# An antibody Fv against a BolA family transcriptional regulator

The target was a BolA family transcriptional regulator. Its binding site lay mainly across β-strands and their adjoining loops, with a helical surface at one side, and the binder was an antibody Fv.

Target sequence: MAMAATDIERLIKEAFPDAVVVIEDLAGDGDHYSARVTSQAFAGKSRVQQHQMVYSALKGQMGGVLHALALETSLPK

Starting Fv: VH: EVQLQESGPGLVKPGGSLSLSCAASGFTFTNFLMSWVRQTPERGLEWVAYIEERGKKSYAPSTVKGRFTVSRDNAKNTLYLQMNSLTSEDTAVYYCAAVDLGTFIGFEYWGQGTLVTVSS VL: DIQMTQSPASLSASVGDRVTITCRASENIDYRLAWYQQKPGKSPKLLVYNIDRLEEGVPSRFSGSGSGTDFSLTISSLQPEDFATYYCQHLKGFTSTFGSGTKLEIK

This is the structural model for those sequences.
């Protein structure tokens, strides 16, 4: 993976300024990550659409991240 | 339509070896963490191994220590399990299972299972 | 090695009953907790993931709860088709352990 967890979080927050982002290194290998992303931007969107929105936020900065980043998306309380 | 199909059942004597395969279709194979899970009525479900898209492996430590090798052929969309030095404790139904690396929520897809019997 | 302790091992209940199955991890597994249903002769089916999120197509009478080390699966109004064995599972890291299972029998 070309980017650190902090870089992934930064790009997501740039696209969704209200987002709460929690990143996990799934295998302890610095190579497979999970991101839990909470944002009002997801209102009215399907899970697939929400994931596509997050992946799009990363597309211009990271090659190959899509199959190394697991997503869980949700609305704020 | 997602399908996972394990190789046919096997009968082997204690101390013997057996190789299992699982053919996958209906999804992009390299987007999935592939796994073997086995089951007996007495012990229930028992995770055996994971293998990630680039071949890094993880094994259940106490059950398969050094006797089992998981592998995958991404060109053939196939998962493998090589089992050596088998004992009666290894008699079980073996499932092929998959975790989507894009969600990582659990085993969403399962094969039908294949029976491995280790008996004298 | 993380142990998953399920309780009870078996349970009998009537249609319409509320039932709760519990699962305890030997150490904190964060939110990486899943529940599976398995009917006789079938492969397991994912019901609940990340503690409390229902998999697509799972009836709303199923719910998950808990945190840290203590987790529960609840069926609010038991139906005849809910006769099955239920397993919890942790997915912390690229390792996993299943609970021993709970066999739910319908009276």
């Amino acid at each position: 993976m070309a980017m650190a967890a902090t870089d992934i979080e930064r790009l997501i927050k740039e696209a969704f300024p209200d987002a709460v982002v929690v990143i996990e290194d799934l295998a302890g290998d610095g190579d497979h990550y999970s991101a839990r992303v909470t944002s009002q931007a997801f209102a009215g969107k399907s899970r697939v659409q929400q994931h596509q929105m997050v992946y799009s936020a990363l597309k211009g900065q990271m090659g190959g991240v899509l199959h190394a980043l697991a997503l869980e998306t949700s609305l704020p309380k | 339509e997602v399908q996972l199909q394990e190789s046919g059942p096997g009968l082997v004597k204690p101390g013997g070896s057996l190789s299992l395969s699982c053919a996958a279709s209906g999804f992009t194979f390299t987007n999935f963490l592939m796994s073997w899970v086995r089951q007996t009525p007495e012990r229930g479900l028992e995770w055996v191994a994971y293998i990630e898209e680039r071949g890094k492996k993880s094994y259940a430590p106490s059950t398969v220590k050094g006797r089992f090798t998981v592998s995958r052929d991404n060109a053939k969309n196939t998962l493998y399990l090589q089992m050596n030095s088998l004992t009666s404790e290894d008699t079980a139904v073996y499932y092929c299972a998959a975790v989507d690396l894009g969600t990582f929520i659990g085993f969403e897809y399962w094969g039908q299972g294949t029976l491995v019997t280790v008996s004298s | 090695d993380i142990q998953m302790t399920q309780s009870p091992a078996s349970l009998s209940a009537s249609v319409g009953d509320r039932v709760t199955i519990t699962c305890r991890a030997s150490e904190n597994i964060d939110y990486r907790l899943a529940w599976y249903q398995q009917k006789p002769g079938k492969s397991p089916k994912l019901l609940v993931y990340n503690i409390d999120r229902l998999e697509e197509g799972v009836p709303s009478r199923f719910s998950g709860s808990g945190s840290g080390t203590d987790f529960s699966l609840t069926i609010s109004s038991l139906q005849p088709e809910d006769f099955a064995t239920y397993y919890c599972q942790h997915l912390k890291g690229f390792t996993s352990t299943f609970g021993s299972g709970t066999k739910l029998e319908i009276k």

The structures and every effect on binding described here were computed predictions, and none was measured. Antibody residues carry H: or L: for the heavy or light chain, target residues have no prefix, and numbering runs sequentially along each chain, without an antibody scheme.

In the starting model, CDR-H3 formed main-chain hydrogen bonds with the target strand at Ala70 and Leu71. CDR-H2 faced the loop carrying Asp29, Asp31 and His32, while CDR-L1 and CDR-L2 met the acidic strand residues Glu24 and Glu72. Phenylalanines from both chains rested against Leu26. Each mutant was made from, and compared with, the best design so far, called the parent sequence.

## The Leu26 patch and the neighbouring strand

The mutant H:F104L + L:R53Q was predicted to bind worse than the starting design. H:Phe104 in CDR-H3 had covered Leu26, and L:Arg53 in CDR-L2 had formed a salt bridge with Glu72. Leucine offers less hydrophobic surface and glutamine has no charge, so either loss could have mattered. The mutant could not be placed reliably on the target, which left its new contacts unknown.

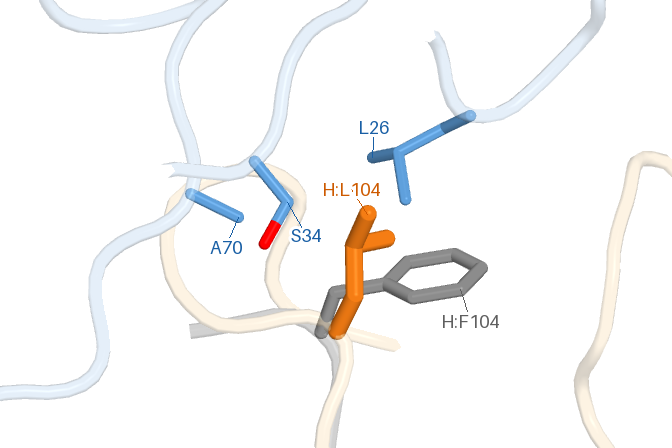
H:F104L is overlaid on the parent's pose near Leu26, Ser34 and Ala70, with the old side chain gray, the new one orange and target residues blue. Here and below, any dashes link polar atoms that lie close in one sampled model; the text counts only contacts that most of the models share.

With H:N31W + L:F94Y, predicted binding was also worse. H:Asn31 in CDR-H1 had only grazed His67, whereas L:Phe94 in CDR-L3 had nestled against Leu26, Ala27 and His32. No dependable complex emerged. The tryptophan may have been too bulky, or the tyrosine hydroxyl may have been unwelcome in a largely nonpolar contact.

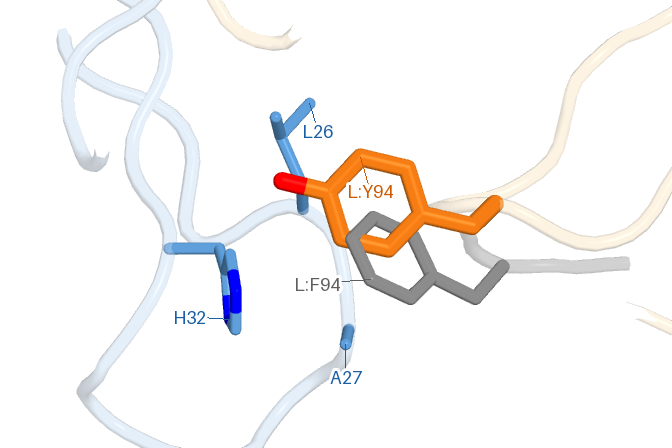
L:F94Y is superimposed on the parent's pose beside Leu26, Ala27 and His32.

H:L101I + L:N50S was predicted to bind worse, and its position on the target was uncertain. In the parent, the backbone of H:Leu101 in CDR-H3 had hydrogen-bonded to that of Ala70, and L:Asn50 in CDR-L2 had hydrogen-bonded to Glu72. Isoleucine branches next to the main chain and might have disturbed the pairing, while serine might have been too short to reach the glutamate.

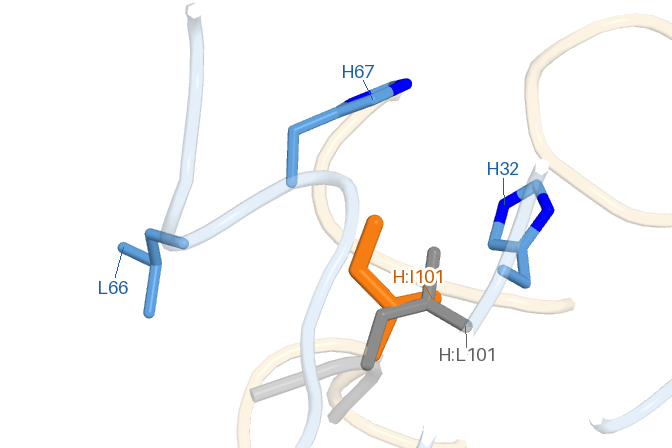
H:L101I is shown with His32, Leu66 and His67.

The prediction for H:K56P + L:G93I was again worse binding. H:Lys56 in CDR-H2 had paired with Asp29, and L:Gly93 in CDR-L3 had just brushed Leu26. Proline removed the positive charge, and both changes restricted the shapes open to a loop backbone. Without a trustworthy model of the mutant complex, these remained only possible causes.

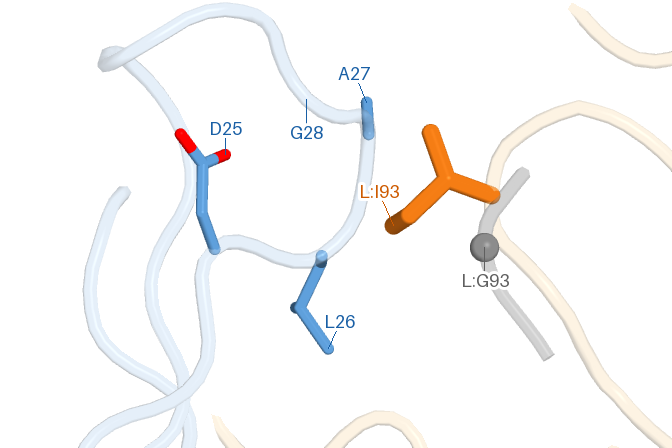
L:G93I is laid onto the parent's pose next to Asp25, Leu26, Ala27 and Gly28.

H:T103S + H:F104Y, both in CDR-H3, was predicted to bind about as well as the parent sequence, which was therefore kept. H:Thr103 had lightly touched His51, Ala70 and Leu71, and serine retained the faint contact with Ala70 and Leu71. H:Tyr104 lay against Leu26 as phenylalanine had, suggesting that this position had room for a hydroxyl. Elsewhere, H:Arg54 gained a hydrogen bond to His67, while H:Glu53 came close to the similarly charged Asp31.

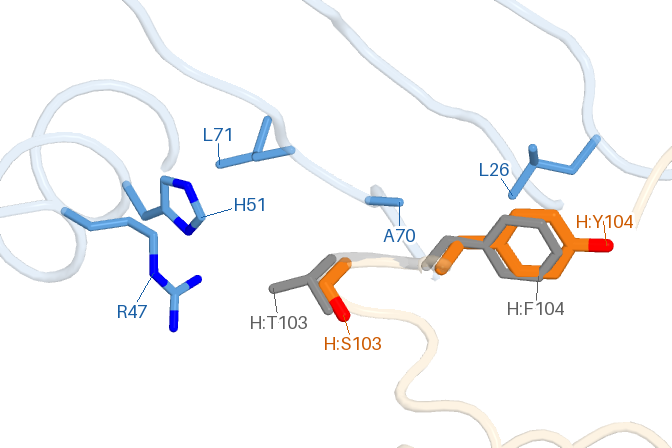
H:T103S + H:F104Y is shown among Leu26, Arg47, His51, Ala70 and Leu71.

## Around Glu24 and the Asp31 loop

In CDR-L1, L:Y31S + L:R32K gave worse predicted binding and no well-defined complex. L:Tyr31 had hydrogen-bonded to Glu24 and leaned on Arg36, while L:Arg32 had formed a salt bridge with Glu24 and a hydrogen bond with Ser34. Serine gave up the ring. Lysine kept the charge but lacked the broad guanidinium group that probably let arginine engage both partners.

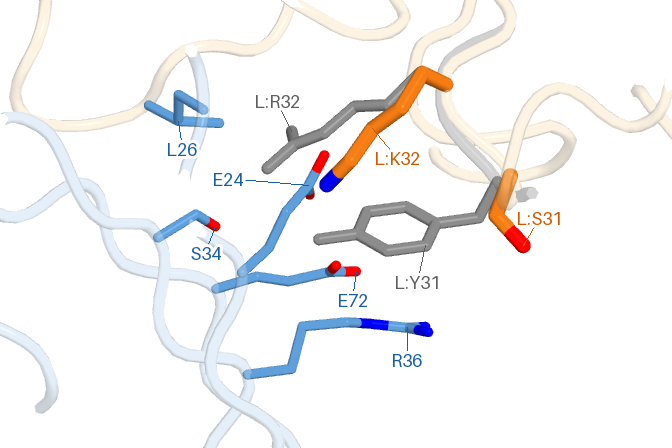
L:Y31S + L:R32K is overlaid on the parent's pose with Glu24, Leu26, Ser34, Arg36 and Glu72.

The mutant H:T103Q + L:F94Y was predicted to bind worse. It lengthened a CDR-H3 side chain that had made only glancing contacts, and it again added a hydroxyl to the ring beside Leu26, Ala27 and His32. The modelled arrangement was too uncertain to show what either new residue did.

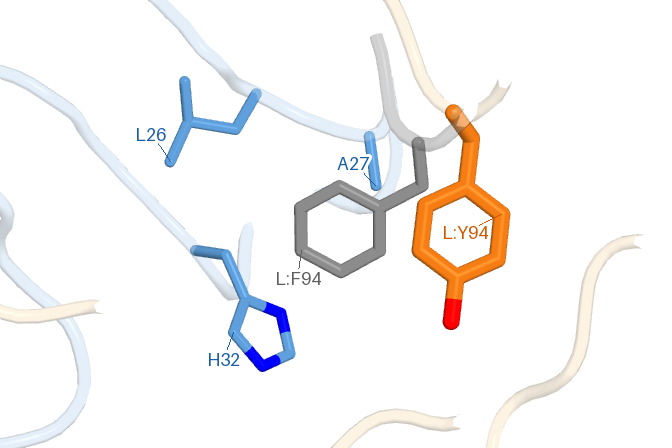
L:F94Y is placed on the parent's pose against Leu26, Ala27 and His32.

Worse binding was also predicted for H:R54N + L:Y31T. H:Arg54 in CDR-H2 had made a salt bridge with Asp31, which neutral asparagine could not reproduce. Threonine, like serine before it, removed the flat ring that had rested on Arg36. Either loss was a plausible cause, although no reliable placement was available to check.

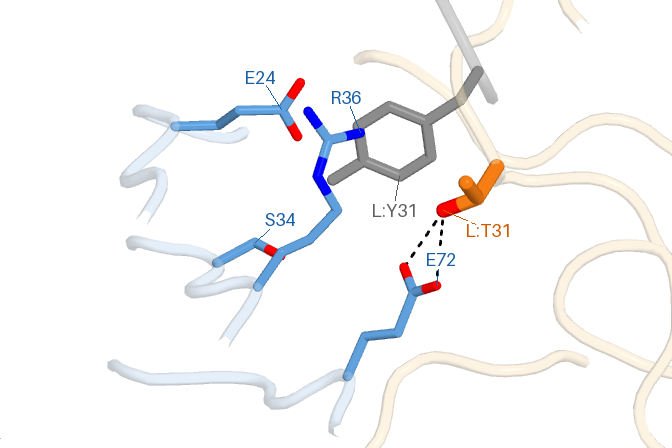
L:Y31T is shown near Glu24, Ser34, Arg36 and Glu72.

H:R54K + L:F94Y was likewise predicted to bind worse, with no settled position on the target. Lysine preserved the charge that had faced Asp31 but altered its reach and hydrogen-bonding geometry. Every mutant carrying L:F94Y had now fared worse, which cast suspicion on a hydroxyl near Leu26, Ala27 and His32. That change was never made alone, however.

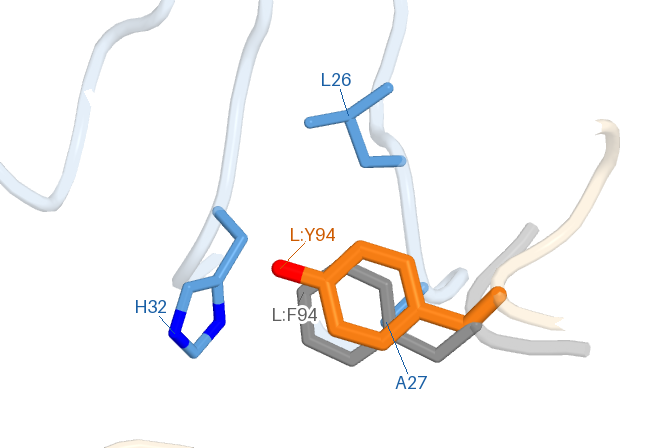
L:F94Y is drawn with Leu26, Ala27 and His32.

H:F104Y + L:Y31H was predicted to bind better and became the parent sequence. H:Tyr104 maintained the contact with Leu26. L:His31 still lay against Arg36, as a flat ring can, but lacked the tyrosine's hydrogen bond to Glu24. The main-chain bond from H:Leu101 to Ala70 also disappeared, and L:Asp30 came near the like charge of Glu24, so the contacts did not explain the gain. The earlier neutral result with H:F104Y hinted that the histidine was responsible, but that mutant had carried H:T103S as well.

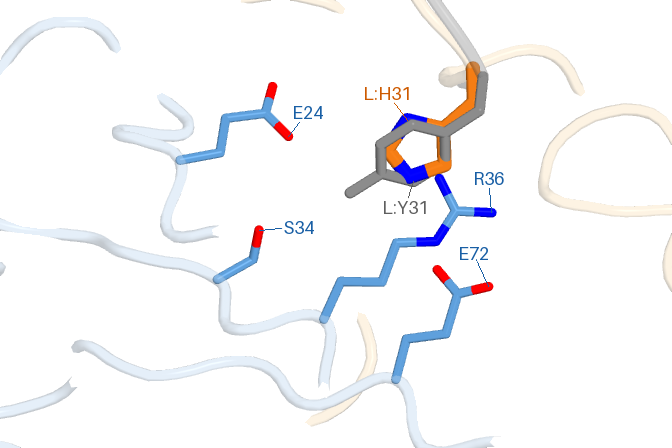
L:Y31H is shown alongside Glu24, Ser34, Arg36 and Glu72.

## CDR-H3 and the helical surface

For H:K57R + H:T103R + L:N50H, predicted binding was far better, and all three changes passed into the parent sequence. Neither lysine nor arginine at H:57 in CDR-H2 made a persistent target contact. Where H:Thr103 had skimmed His51, Ala70 and Leu71, H:Arg103 lay against the helix residue Arg47. That brought positive charges together, but arginines can stack through their flat guanidinium groups, and such packing may have outweighed the repulsion.

In the same mutant, L:His50 rested against Glu72 in place of the asparagine's hydrogen bond. H:Leu101 regained its backbone bond to Ala70 and settled against His32, while H:Glu52 was no longer close to Asp31. The improvement may thus have been spread across the interface, and no single change could be credited.

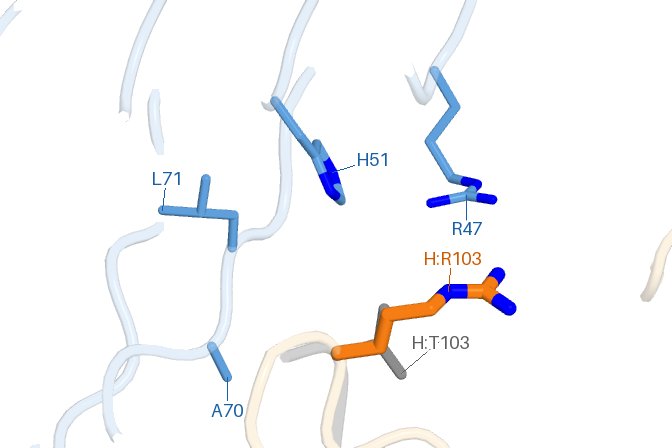
H:T103R is shown with Arg47, His51, Ala70 and Leu71.

H:G102R + L:L91Y was predicted to bind better still, and both changes were carried forward. H:Gly102 in CDR-H3 had paired with the backbone of Leu71. Arginine kept that bond and also reached the helix residue Tyr55, lying against it and forming a hydrogen bond. A long side chain with a polar tip suits tyrosine, which offers both a ring and a hydroxyl. Position L:91 in CDR-L3 had no lasting target contact before or after, making the arginine the likelier contributor, though an indirect effect of L:Tyr91 could not be excluded.

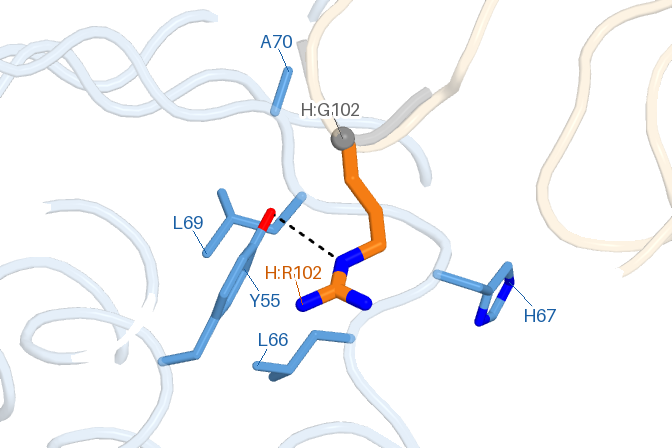
H:G102R is drawn near Tyr55, Leu66, His67, Leu69 and Ala70.

## The aromatic contacts and the rim

The mutant L:H31R + L:F94S was predicted to bind far worse. In the parent, L:His31 had lain against Arg36 and Glu72 and hydrogen-bonded to the latter. Arginine formed a salt bridge with Glu72 but put its charge close to Arg36. L:Arg32 lost the bridge it had by then formed with Glu72, while L:Arg53 gained one and H:Leu101 picked up contact with Ala68. Meanwhile, L:Ser94 abandoned the phenylalanine's contacts with Leu26, Ala27 and His32. Lost hydrophobic packing and crowded positive charges could both have contributed.

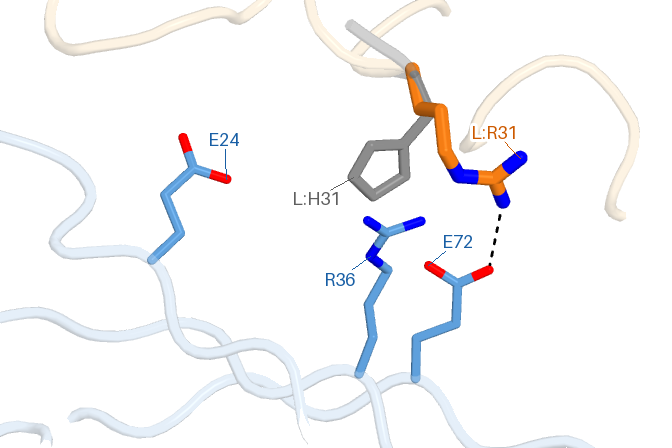
L:H31R is shown beside Glu24, Arg36 and Glu72.

Predicted binding was also far worse for H:N31R + L:Y49L. H:Asn31 had made a marginal contact with His67, as had the framework residue L:Tyr49 with Arg47, and neither replacement engaged the target consistently. Such small losses did not account for so large an effect. The original residues may have helped support the binding loops.

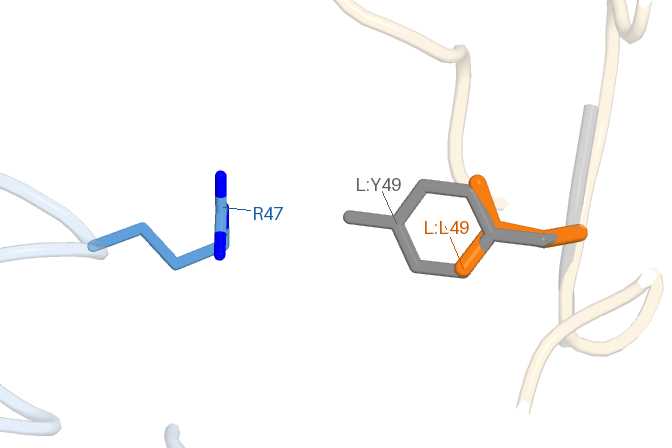
L:Y49L is shown next to Arg47.

H:T30D + H:Y104Q was predicted to bind worse, leaving the parent sequence unchanged. Position H:30 in CDR-H1 had no stable target contact with either residue. H:Gln104 still met Leu26 and also touched Ala70, but H:Leu101 lost its contact with His32. A polar amide probably covered Leu26 less well than a ring, although the added negative charge at H:30 might also have mattered.

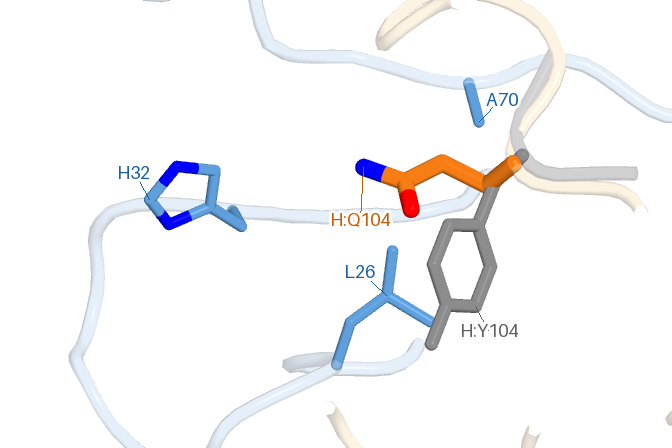
H:Y104Q is drawn with Leu26, His32 and Ala70.

## The whole interface

The best design carried H:K57R + H:G102R + H:T103R + H:F104Y + L:Y31H + L:N50H + L:L91Y. It was predicted to bind far better than the starting Fv, and its interface was modelled with confidence.

Final Fv: VH: EVQLQESGPGLVKPGGSLSLSCAASGFTFTNFLMSWVRQTPERGLEWVAYIEERGKRSYAPSTVKGRFTVSRDNAKNTLYLQMNSLTSEDTAVYYCAAVDLRRYIGFEYWGQGTLVTVSS VL: DIQMTQSPASLSASVGDRVTITCRASENIDHRLAWYQQKPGKSPKLLVYHIDRLEEGVPSRFSGSGSGTDFSLTISSLQPEDFATYYCQHYKGFTSTFGSGTKLEIK

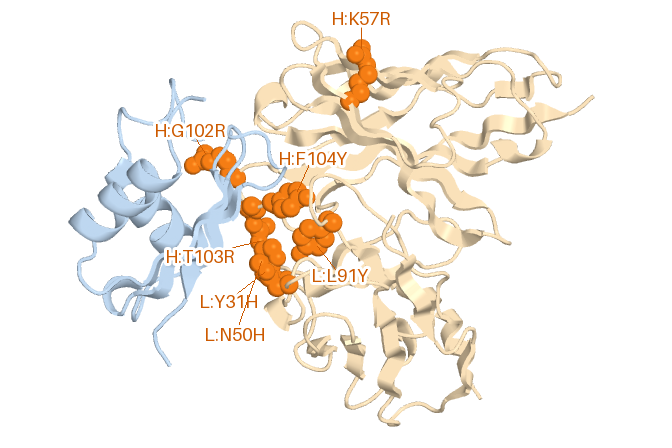
The final complex is shown with the target pale blue, the Fv pale orange and the side chains that differ from the start as orange spheres.

The predictions favored a CDR-H3 that paired its backbone with Ala70 and Leu71 through H:101 and H:102, and that extended long arginine side chains from H:102 and H:103 to Tyr55 and Arg47. They favored aromatic cover for Leu26, with phenylalanine at L:94 and tyrosine or phenylalanine at H:104. In the best model, L:Arg32 met Glu24 and Glu72, H:Arg54 met Asp31, and H:Glu53 hydrogen-bonded to His32 and His67. Compact histidine rings at L:31 and L:50 fitted the surface around Arg36 and Glu72.

The changes to avoid were less certain, because each came with a partner. Predicted binding was worse in mutants that removed the ring at H:104, L:31, L:49 or L:94, added a hydroxyl at L:94, or replaced L:Arg32 or H:Arg54, even with lysine. The same held for bulky residues at H:31 and for changes likely to constrain the loop backbones at H:56, H:101 and L:93.